Target, profilin from Dictyostelium: MVAINEAFIKTNILDQNVNYIDACIIGAPEKICLGKSNNFQISNEEVKKVTEVFTLFRDAPIVIGGKSYTRTKSTASYIIAKHDTTGIALFQNNMGLIAIARYLDGTIEQENILKTLQHTILKALA

Starting design, a 66-residue minibinder: MPYLDMENATPAEQRAQLQTYYDYLLDEFDEVAARVAAGTATSLDRFDYDYLQDALADLEERLRAQ

The predicted pose of the binder on its target:
């Protein structure tokens, strides 16, 4: 696994579109934030809750940075949600790496967001 | 394939969880595949189609190994 630091997240997520705000990567087995862009706000309690959002039969809001995001699409592997003008996307792989990005809602195609998160996790594991 | 936290699960509970995820993903795949066949698939549906194919194949392998 490569170092998941601020520069890694900037290069692989934020630089892919000017409308990305910030991002992080969570490890579900360890229940920790493995790395984040500058000023991404997530508490330890929020990290723990995020590791549980992909369980089946769950449709509760996603709380990150003290803000509650309403899911607009949710699968076993990814979640698209929003709060006001801010969108958030979460993508989880089979090893429990969860990539999270916040962006200006409606300004980036959802497929491209998910591909970016998926590719970032793949690069982290290279 | 989604991450499955099976800590404290018995082998039977682990198999049941795998089967539940498999059945759920198969239902999602069938819906997406129908839209692809009908020519109404969105770009996100095409992402889902590719991802679900790989995830289902992995879950089938894991279920066989049980």
């Amino acid at each position: 696994m490569v170092a998941i630091n601020e520069a890694f997240i900037k290069t692989n997520i934020l630089d892919q579109n000017v409308n990305y705000i910030d991002a992080c990567i969570i490890g579900a087995p360890e229940k920790i934030c493995l790395g984040k862009s500058n000023n991404f706000q997530i508490s330890n309690e929020e990290v723990k809750k995020v590791t549980e959002v992909f369980t089946l039969f769950r449709d509760a809001p996603i709380v990150i940075g003290g803000k509650s995001y309403t899911r607009t699409k949710s699968t076993a592997s990814y979640i698209i949600a929003k709060h006001d003008t801010t969108g958030i996307a979460l993508f989880q792989n089979n090893m429990g790496l969860i990539a999270i990005a916040r962006y200006l809602d409606g300004t980036i195609e959802q497929e491209n967001i998910l591909k970016t998160l998926q590719h970032t996790i793949l690069k982290a594991l290279a | 394939m989604p991450y499955l936290d099976m800590e404290n699960a018995t082998p039977a509970e682990q198999r049941a969880q795998l089967q539940t995820y498999y059945d759920y993903l198969l239902d999602e795949f069938d819906e997406v595949a129908a839209r692809v066949a009908a020519g109404t698939a969105t770009s996100l549906d095409r992402f889902d189609y590719d991802y679900l194919q790989d995830a289902l194949a992995d879950l089938e392998e894991r279920l066989r190994a049980q």

The site spanned the target's strand residues K73, Y78 and F91, a helix bearing E111, L114, K115 and Q118, and loops around A76 and N94. The binder's second helix lay across the strands and the target helix, its first helix met the A76 loop, and its N-terminal loop reached toward N94.

All structures and binding effects here were computed rather than measured, each outcome reflecting how a predicted interface was rated. Every step altered the template, meaning the best design up to that point.

## Step 1: Y3H and Y51R

Binder Y3, in the N-terminal loop, rested against target A28, P29, Q92 and N94 to G96. Binder Y51, on helix 2, touched target F91 and hydrogen-bonded to S77. The variant with Y3H and Y51R was predicted to be affinity-lowering.

H3 touched only target T55, while R51 kept the S77 bond but left F91. Either loss of aromatic packing could have been responsible.

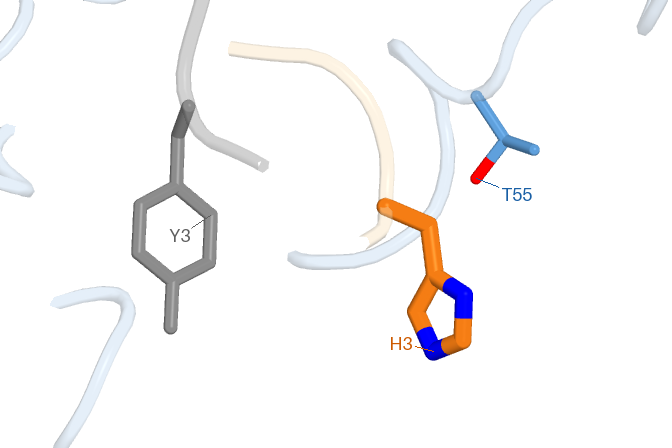
Y3H near target T55, with the old binder laid onto the new pose, the old side chain gray, the new one orange and the target blue. These views use one predicted model apiece and draw its polar contacts as dashes; the text follows the consensus of the predictions, so the two can differ.

## Step 2: L44D

L44D replaced a leucine on binder helix 2 that lay against target K73. The computed effect on affinity was strongly detrimental.

The variant could not be placed reliably, so its contacts were unknown. An aspartate beside a lysine might look attractive, but the leucine probably supplied nonpolar contact that a short, charged side chain could not.

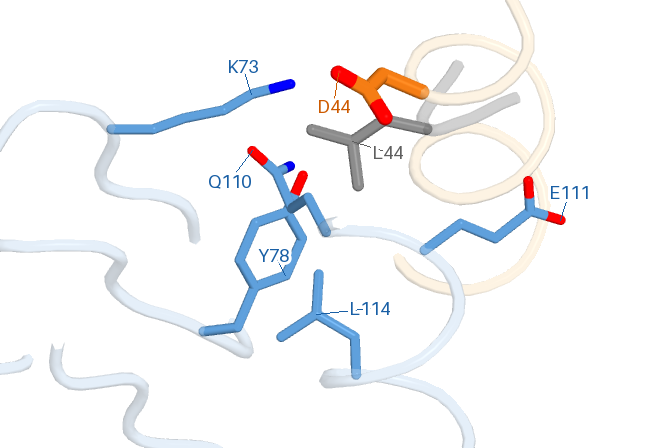
L44D among target K73, Y78, Q110, E111 and L114.

## Step 3: D48L

Binder D48, on helix 2, formed a salt bridge with target K73 and both touched and hydrogen-bonded to Y78. With D48L on the binder, predicted binding went sharply up, and this variant became the template.

L48 kept only the packing against Y78. Elsewhere, binder Y24 reached target T55, binder L25 met target S77, and binder E28 hydrogen-bonded to target T75, although binder Y3 and F47 shed some contacts. Stripping water from a carboxylate beside an aromatic ring may have cost more than its polar bonds repaid.

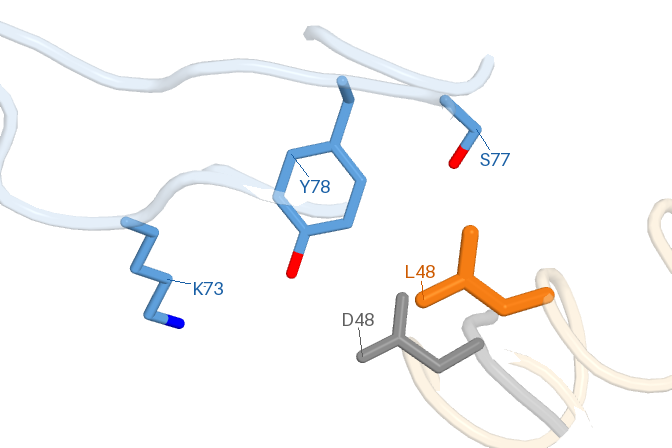
D48L beside target K73, S77 and Y78.

## Step 4: Y51F

In the template, binder Y51 lay against target F91 and Q118 and hydrogen-bonded to the backbone of Q92. Y51F, which removed only the hydroxyl, was classed as strongly affinity-lowering in the prediction.

The ring moved to target A76, S77 and Q92 to N94, and the backbone of binder A55 lost its hydrogen bond to N94. The hydroxyl probably helped determine where the ring sat.

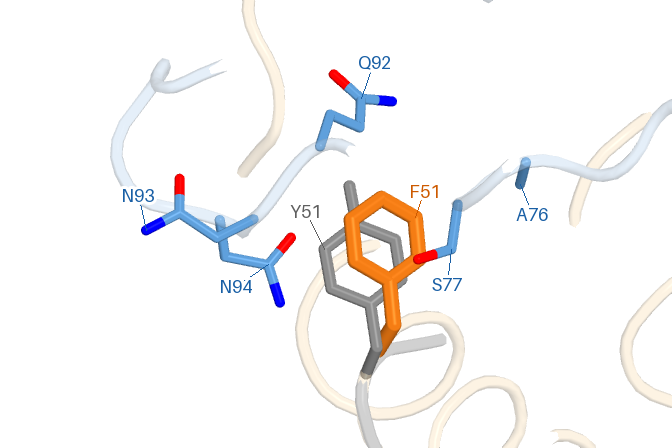
Y51F near target A76, S77 and Q92 to N94, with the old binder laid onto the new pose.

## Step 5: L25W and L48V

L25W enlarged a helix 1 residue touching target A76 and S77, while L48V shortened the one on target Y78. The expected effect on affinity was severely detrimental.

W25 hydrogen-bonded to the A76 backbone and reached target N93 and N94, and V48 still met Y78. However, binder Y21 and A55 lost contacts with N94. The bulky indole may have crowded that loop, though neither replacement was tested alone.

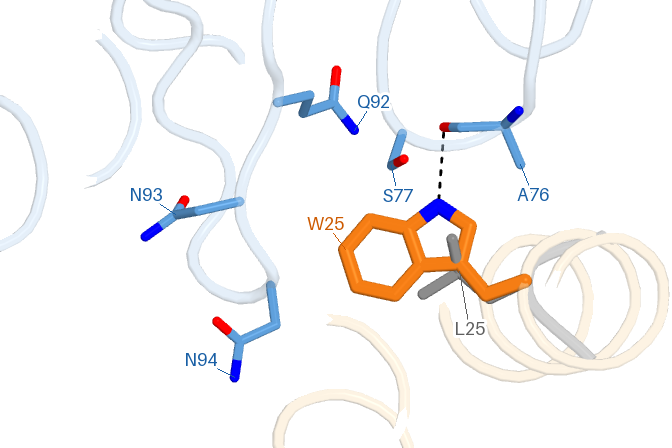
L25W beside target A76, S77 and Q92 to N94.

## Step 6: Y3Q and A55K

Binder Y3 touched target A28 and P29 and made a backbone hydrogen bond to K31. Binder A55, on helix 2, bonded through its backbone to target N94. With Y3Q and A55K, modelled binding fell far below the template's.

No dependable arrangement of the complex emerged, so contacts could not show whether the missing ring or the long, charged lysine mattered more.

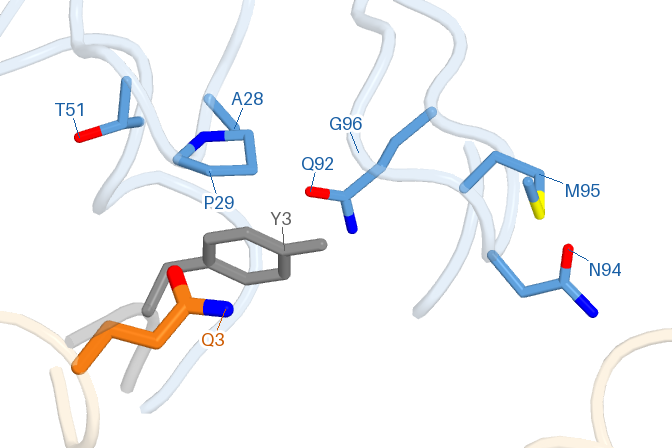
Y3Q with target residues including A28, P29, Q92 and N94.

## Step 7: Y3L and D58N

Y3L replaced the same tyrosine at target A28 and P29, and D58N neutralized a helix 2 residue hydrogen-bonded to target N94. The variant was computed to be affinity-lowering.

N58 retained its bond, whereas L3 only grazed target T55. Lost tyrosine packing was a plausible cause, but the altered charge at binder position 58 could also have contributed.

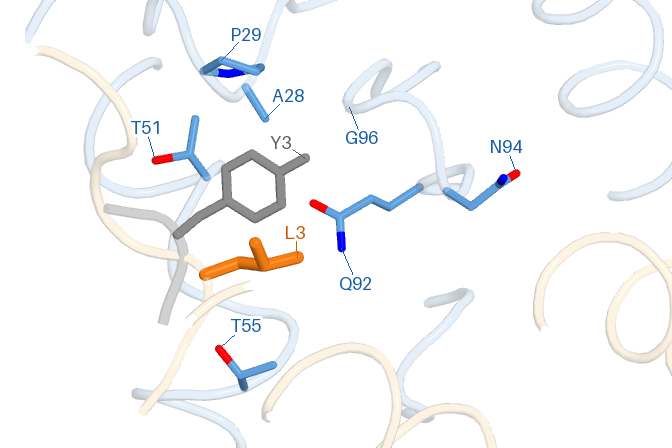
Y3L with target residues including A28, P29, T55 and N94.

## Step 8: Y24A and S43R

Y24A trimmed a helix 1 side chain resting on target T55 and R58. S43R lengthened a helix 2 residue that hydrogen-bonded to target E111. The predicted effect on affinity was beneficial, and both replacements entered the template.

A24 scarcely brushed target A76, while R43 lay along E111 and formed a salt bridge with it. Pairing a long, positive side chain with this acidic spot was a likely gain, although removing the bulky tyrosine may also have helped.

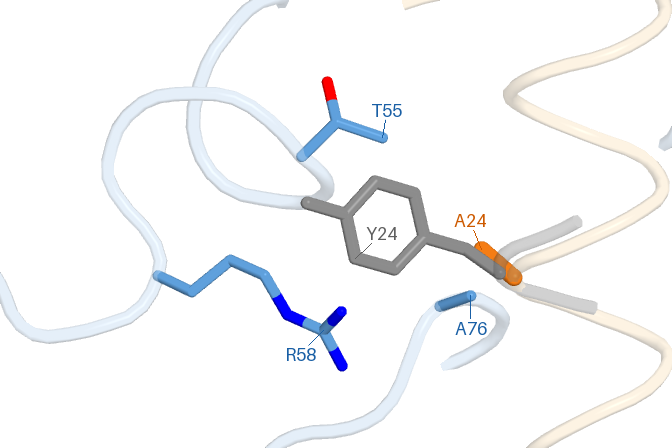
Y24A near target T55, R58 and A76.

## Step 9: D5S and L48P

Binder D5, in the N-terminal loop, made only glancing contact with target K31, and binder L48 sat against target Y78. With D5S and L48P on the binder, expected binding rose, and both were carried into the template.

S5 had no consistent partner, and P48 stayed on Y78. Binder Y21 gained a hydrogen bond to the target's N93 backbone and binder R43 reached target E109, though binder R35 came near the like charge of target K73. Proline often strains a helix, but its compact nonpolar ring may have suited this spot near the start of helix 2. Its share could not be separated from that of D5S.

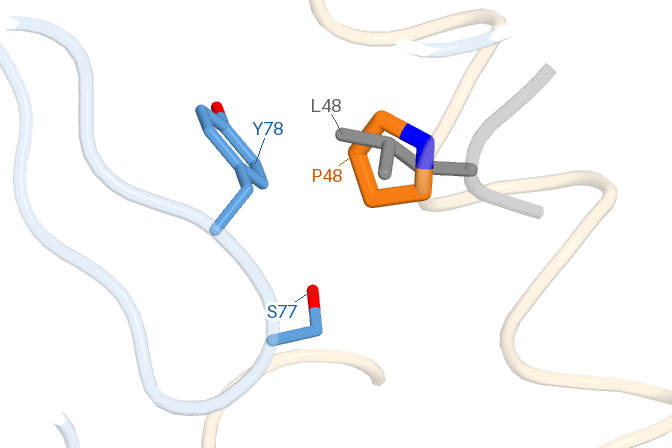
L48P beside target S77 and Y78.

## Step 10: Y51M

Y51M put a flexible chain in place of the binder ring lying on target F91 and Q118. The variant was predicted to be strongly affinity-lowering.

M51 turned to target A76 and S77, the binder shifted, and its Y21 lost hold of target N93 and N94. Hydrophobic character alone apparently could not reproduce the tyrosine's fit.

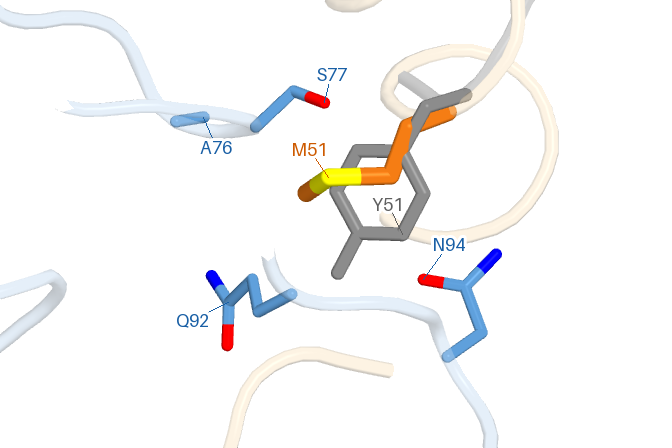
Y51M near target A76, S77, Q92 and N94, with the old binder laid onto the new pose.

## Step 11: L44I and R46E

L44I reshaped a binder residue now touching target Y78 and Q110. R46E reversed the charge of a helix 2 residue resting against target E111. The modelled effect on affinity was heavily detrimental.

I44 kept both partners and added target K73 and L114. E46 made no lasting contact, and binder R43 lost its salt bridge to E111. Repulsion between the new glutamate and the target's acidic patch was a reasonable suspect.

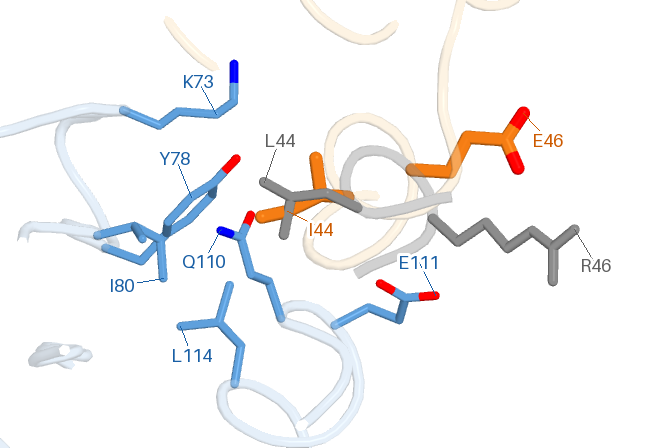
L44I and R46E with target K73, Y78, I80, Q110, E111 and L114.

## Step 12: L44I

L44I was next made alone, at the binder's contact with target Y78 and Q110. Predicted binding stayed about level with the template's, and leucine was retained.

I44 additionally touched target K73, I80 and L114, so more contacts did not imply a better design. Its tolerance here pointed to R46E, alone or in combination, as the source of the previous loss.

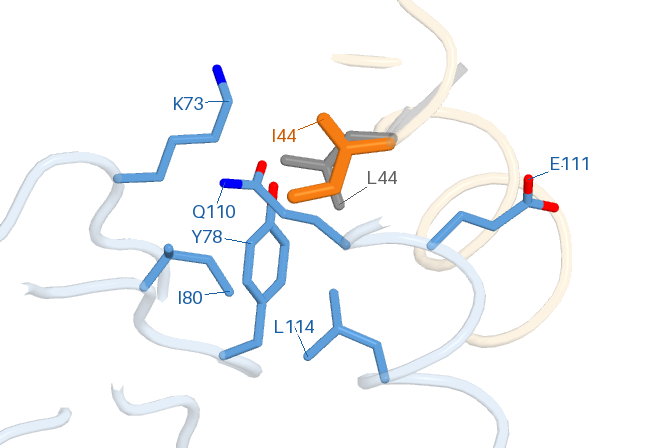
L44I among target K73, Y78, I80, Q110, E111 and L114.

## Step 13: Y21Q and Y51F

Binder Y21, on helix 1, lay against target N94 and hydrogen-bonded to it and to the N93 backbone. Binder Y51 touched target F91 and Q118. The variant with Y21Q and Y51F was expected to be affinity-lowering.

Q21 found no stable partner, and F51 again moved to target A76, S77 and Q92 to N94. The binder shifted, pulling its L25 off the A76 loop. The ring's relocation echoed step 4, though the lost Y21 bonds may also have counted.

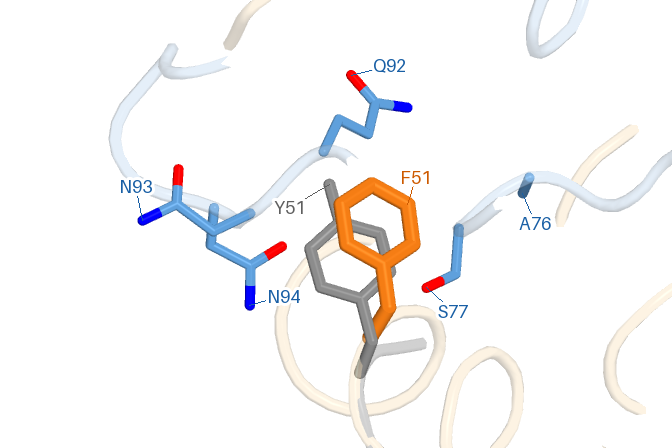
Y51F near target A76, S77 and Q92 to N94, with the old binder laid onto the new pose.

## Step 14: L44F

L44F placed an aromatic ring where the binder's leucine met target Y78 and Q110. The computed effect on affinity was strongly detrimental.

F44 kept Q110 but lost Y78, and binder L25 and E28 each lost a contact with target S77. Taken with the aspartate and isoleucine results, this suggested room for a medium-sized aliphatic side chain.

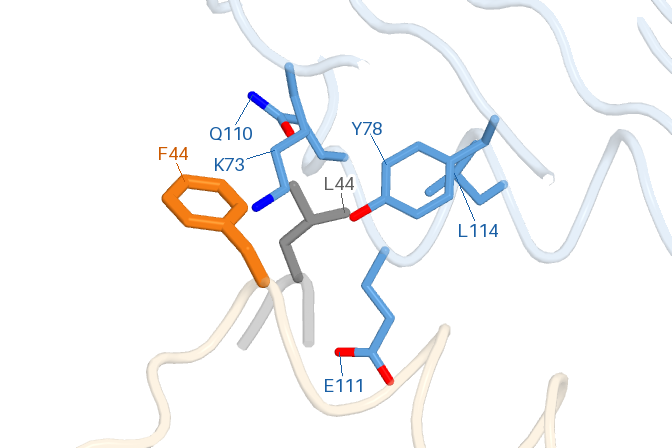
L44F among target K73, Y78, Q110, E111 and L114.

## Step 15: E28M and Y51F

Binder E28, on helix 1, hydrogen-bonded to target T75 and S77 and to the backbone of A76 and S77. Binder Y51 rested on target F91 and Q118. With E28M and Y51F, predicted binding dropped steeply.

The variant's placement was too uncertain to interpret. Methionine could not have reproduced the glutamate's hydrogen bonds, but Y51F alone had already fared badly, leaving the cost of E28M unknown.

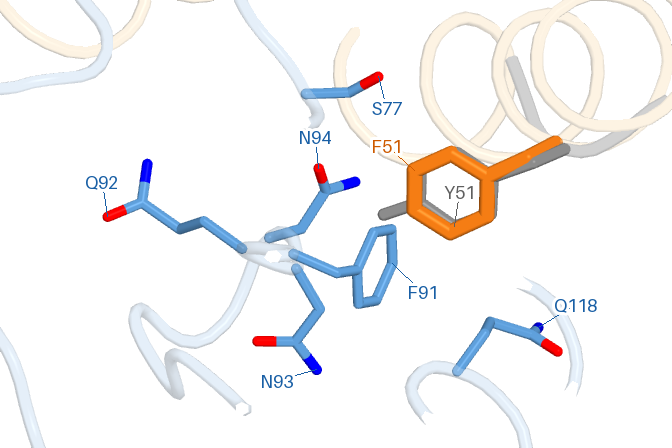
Y51F near target S77, F91, Q92 to N94 and Q118, with the variant laid onto the earlier design's pose.

## Step 16: Y21R and A55E

Y21R replaced the binder tyrosine bonded to target N93 and N94, and A55E enlarged the residue whose backbone bonded to N94. The variant was modelled as strongly affinity-lowering.

R21 hydrogen-bonded to N94 and the backbone of target Q92 and N93, while E55 added contacts with N94. Binder R43 lost its packing against target E111, but the contacts did not explain so large a decline.

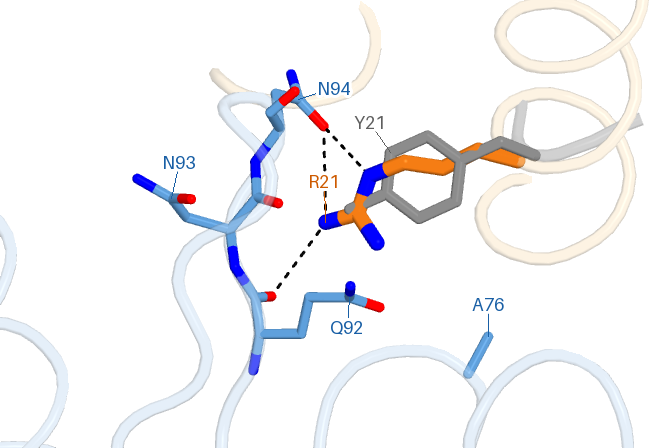
Y21R beside target A76 and Q92 to N94.

## Step 17: A24M and L25F

A24M and L25F enlarged two neighbours on binder helix 1, the first just skimming target A76 and the second resting on A76 and S77. The predicted effect on affinity was severely detrimental.

M24 met target T55 and A76, and F25 extended to target N93 and N94. The binder shifted, and its Y21 lost its hydrogen bonds to that loop. As in step 5, extra bulk may have displaced existing contacts.

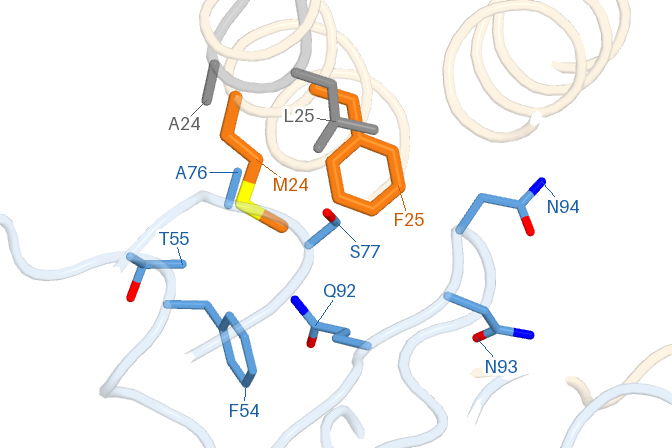
L25F and A24M with target F54, T55, A76, S77 and Q92 to N94.

## The resulting design

The best design overall was the template from step 9: MPYLSMENATPAEQRAQLQTYYDALLDEFDEVAARVAAGTATRLDRFPYDYLQDALADLEERLRAQ

It differed from the start by D5S, Y24A, S43R and D48P, the last reached by way of leucine. It was predicted to bind far better than the starting design, with a confidently modelled interface.

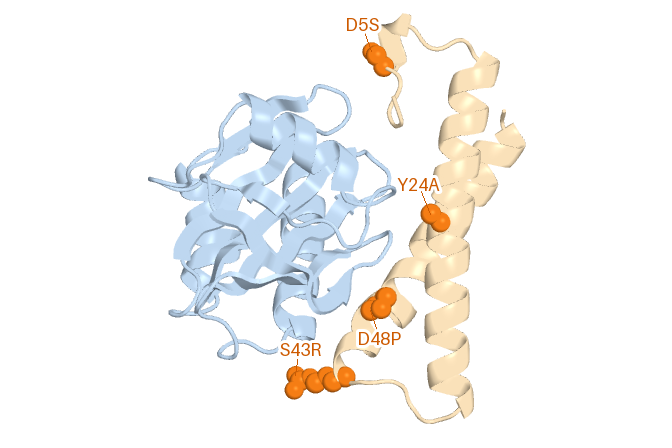
The whole final complex, with the target pale blue, the binder pale orange and the side chains that differ from the start as orange spheres.

The predictions favored an uncharged, largely nonpolar face on binder helix 2. Against target Y78, that meant leucine or proline at binder position 48 and leucine or isoleucine at 44. Aspartate was disfavored at both, as was phenylalanine at 44. Binder position 51 did best as tyrosine, on target F91 and Q118, since every variant replacing it fell behind. Binder F47 covered target F91, L114, K115 and Q118 but was never varied.

Around this core, the predictions favored arginines at binder positions 43 and 46, facing the acidic patch of target E109 and E111, and argued against an acid at 46. They also supported keeping the hydrogen bonds from binder E28 to target T75 through S77, and from binder Y21, D58 and the A55 backbone to the target's N94 loop, along with tyrosine at binder position 3. That evidence came from paired replacements, as did the warning against enlarging binder L25. Overall, the predictions favored compact packing bordered by matched polar partners, and disfavored added bulk that won new contacts by unsettling established ones.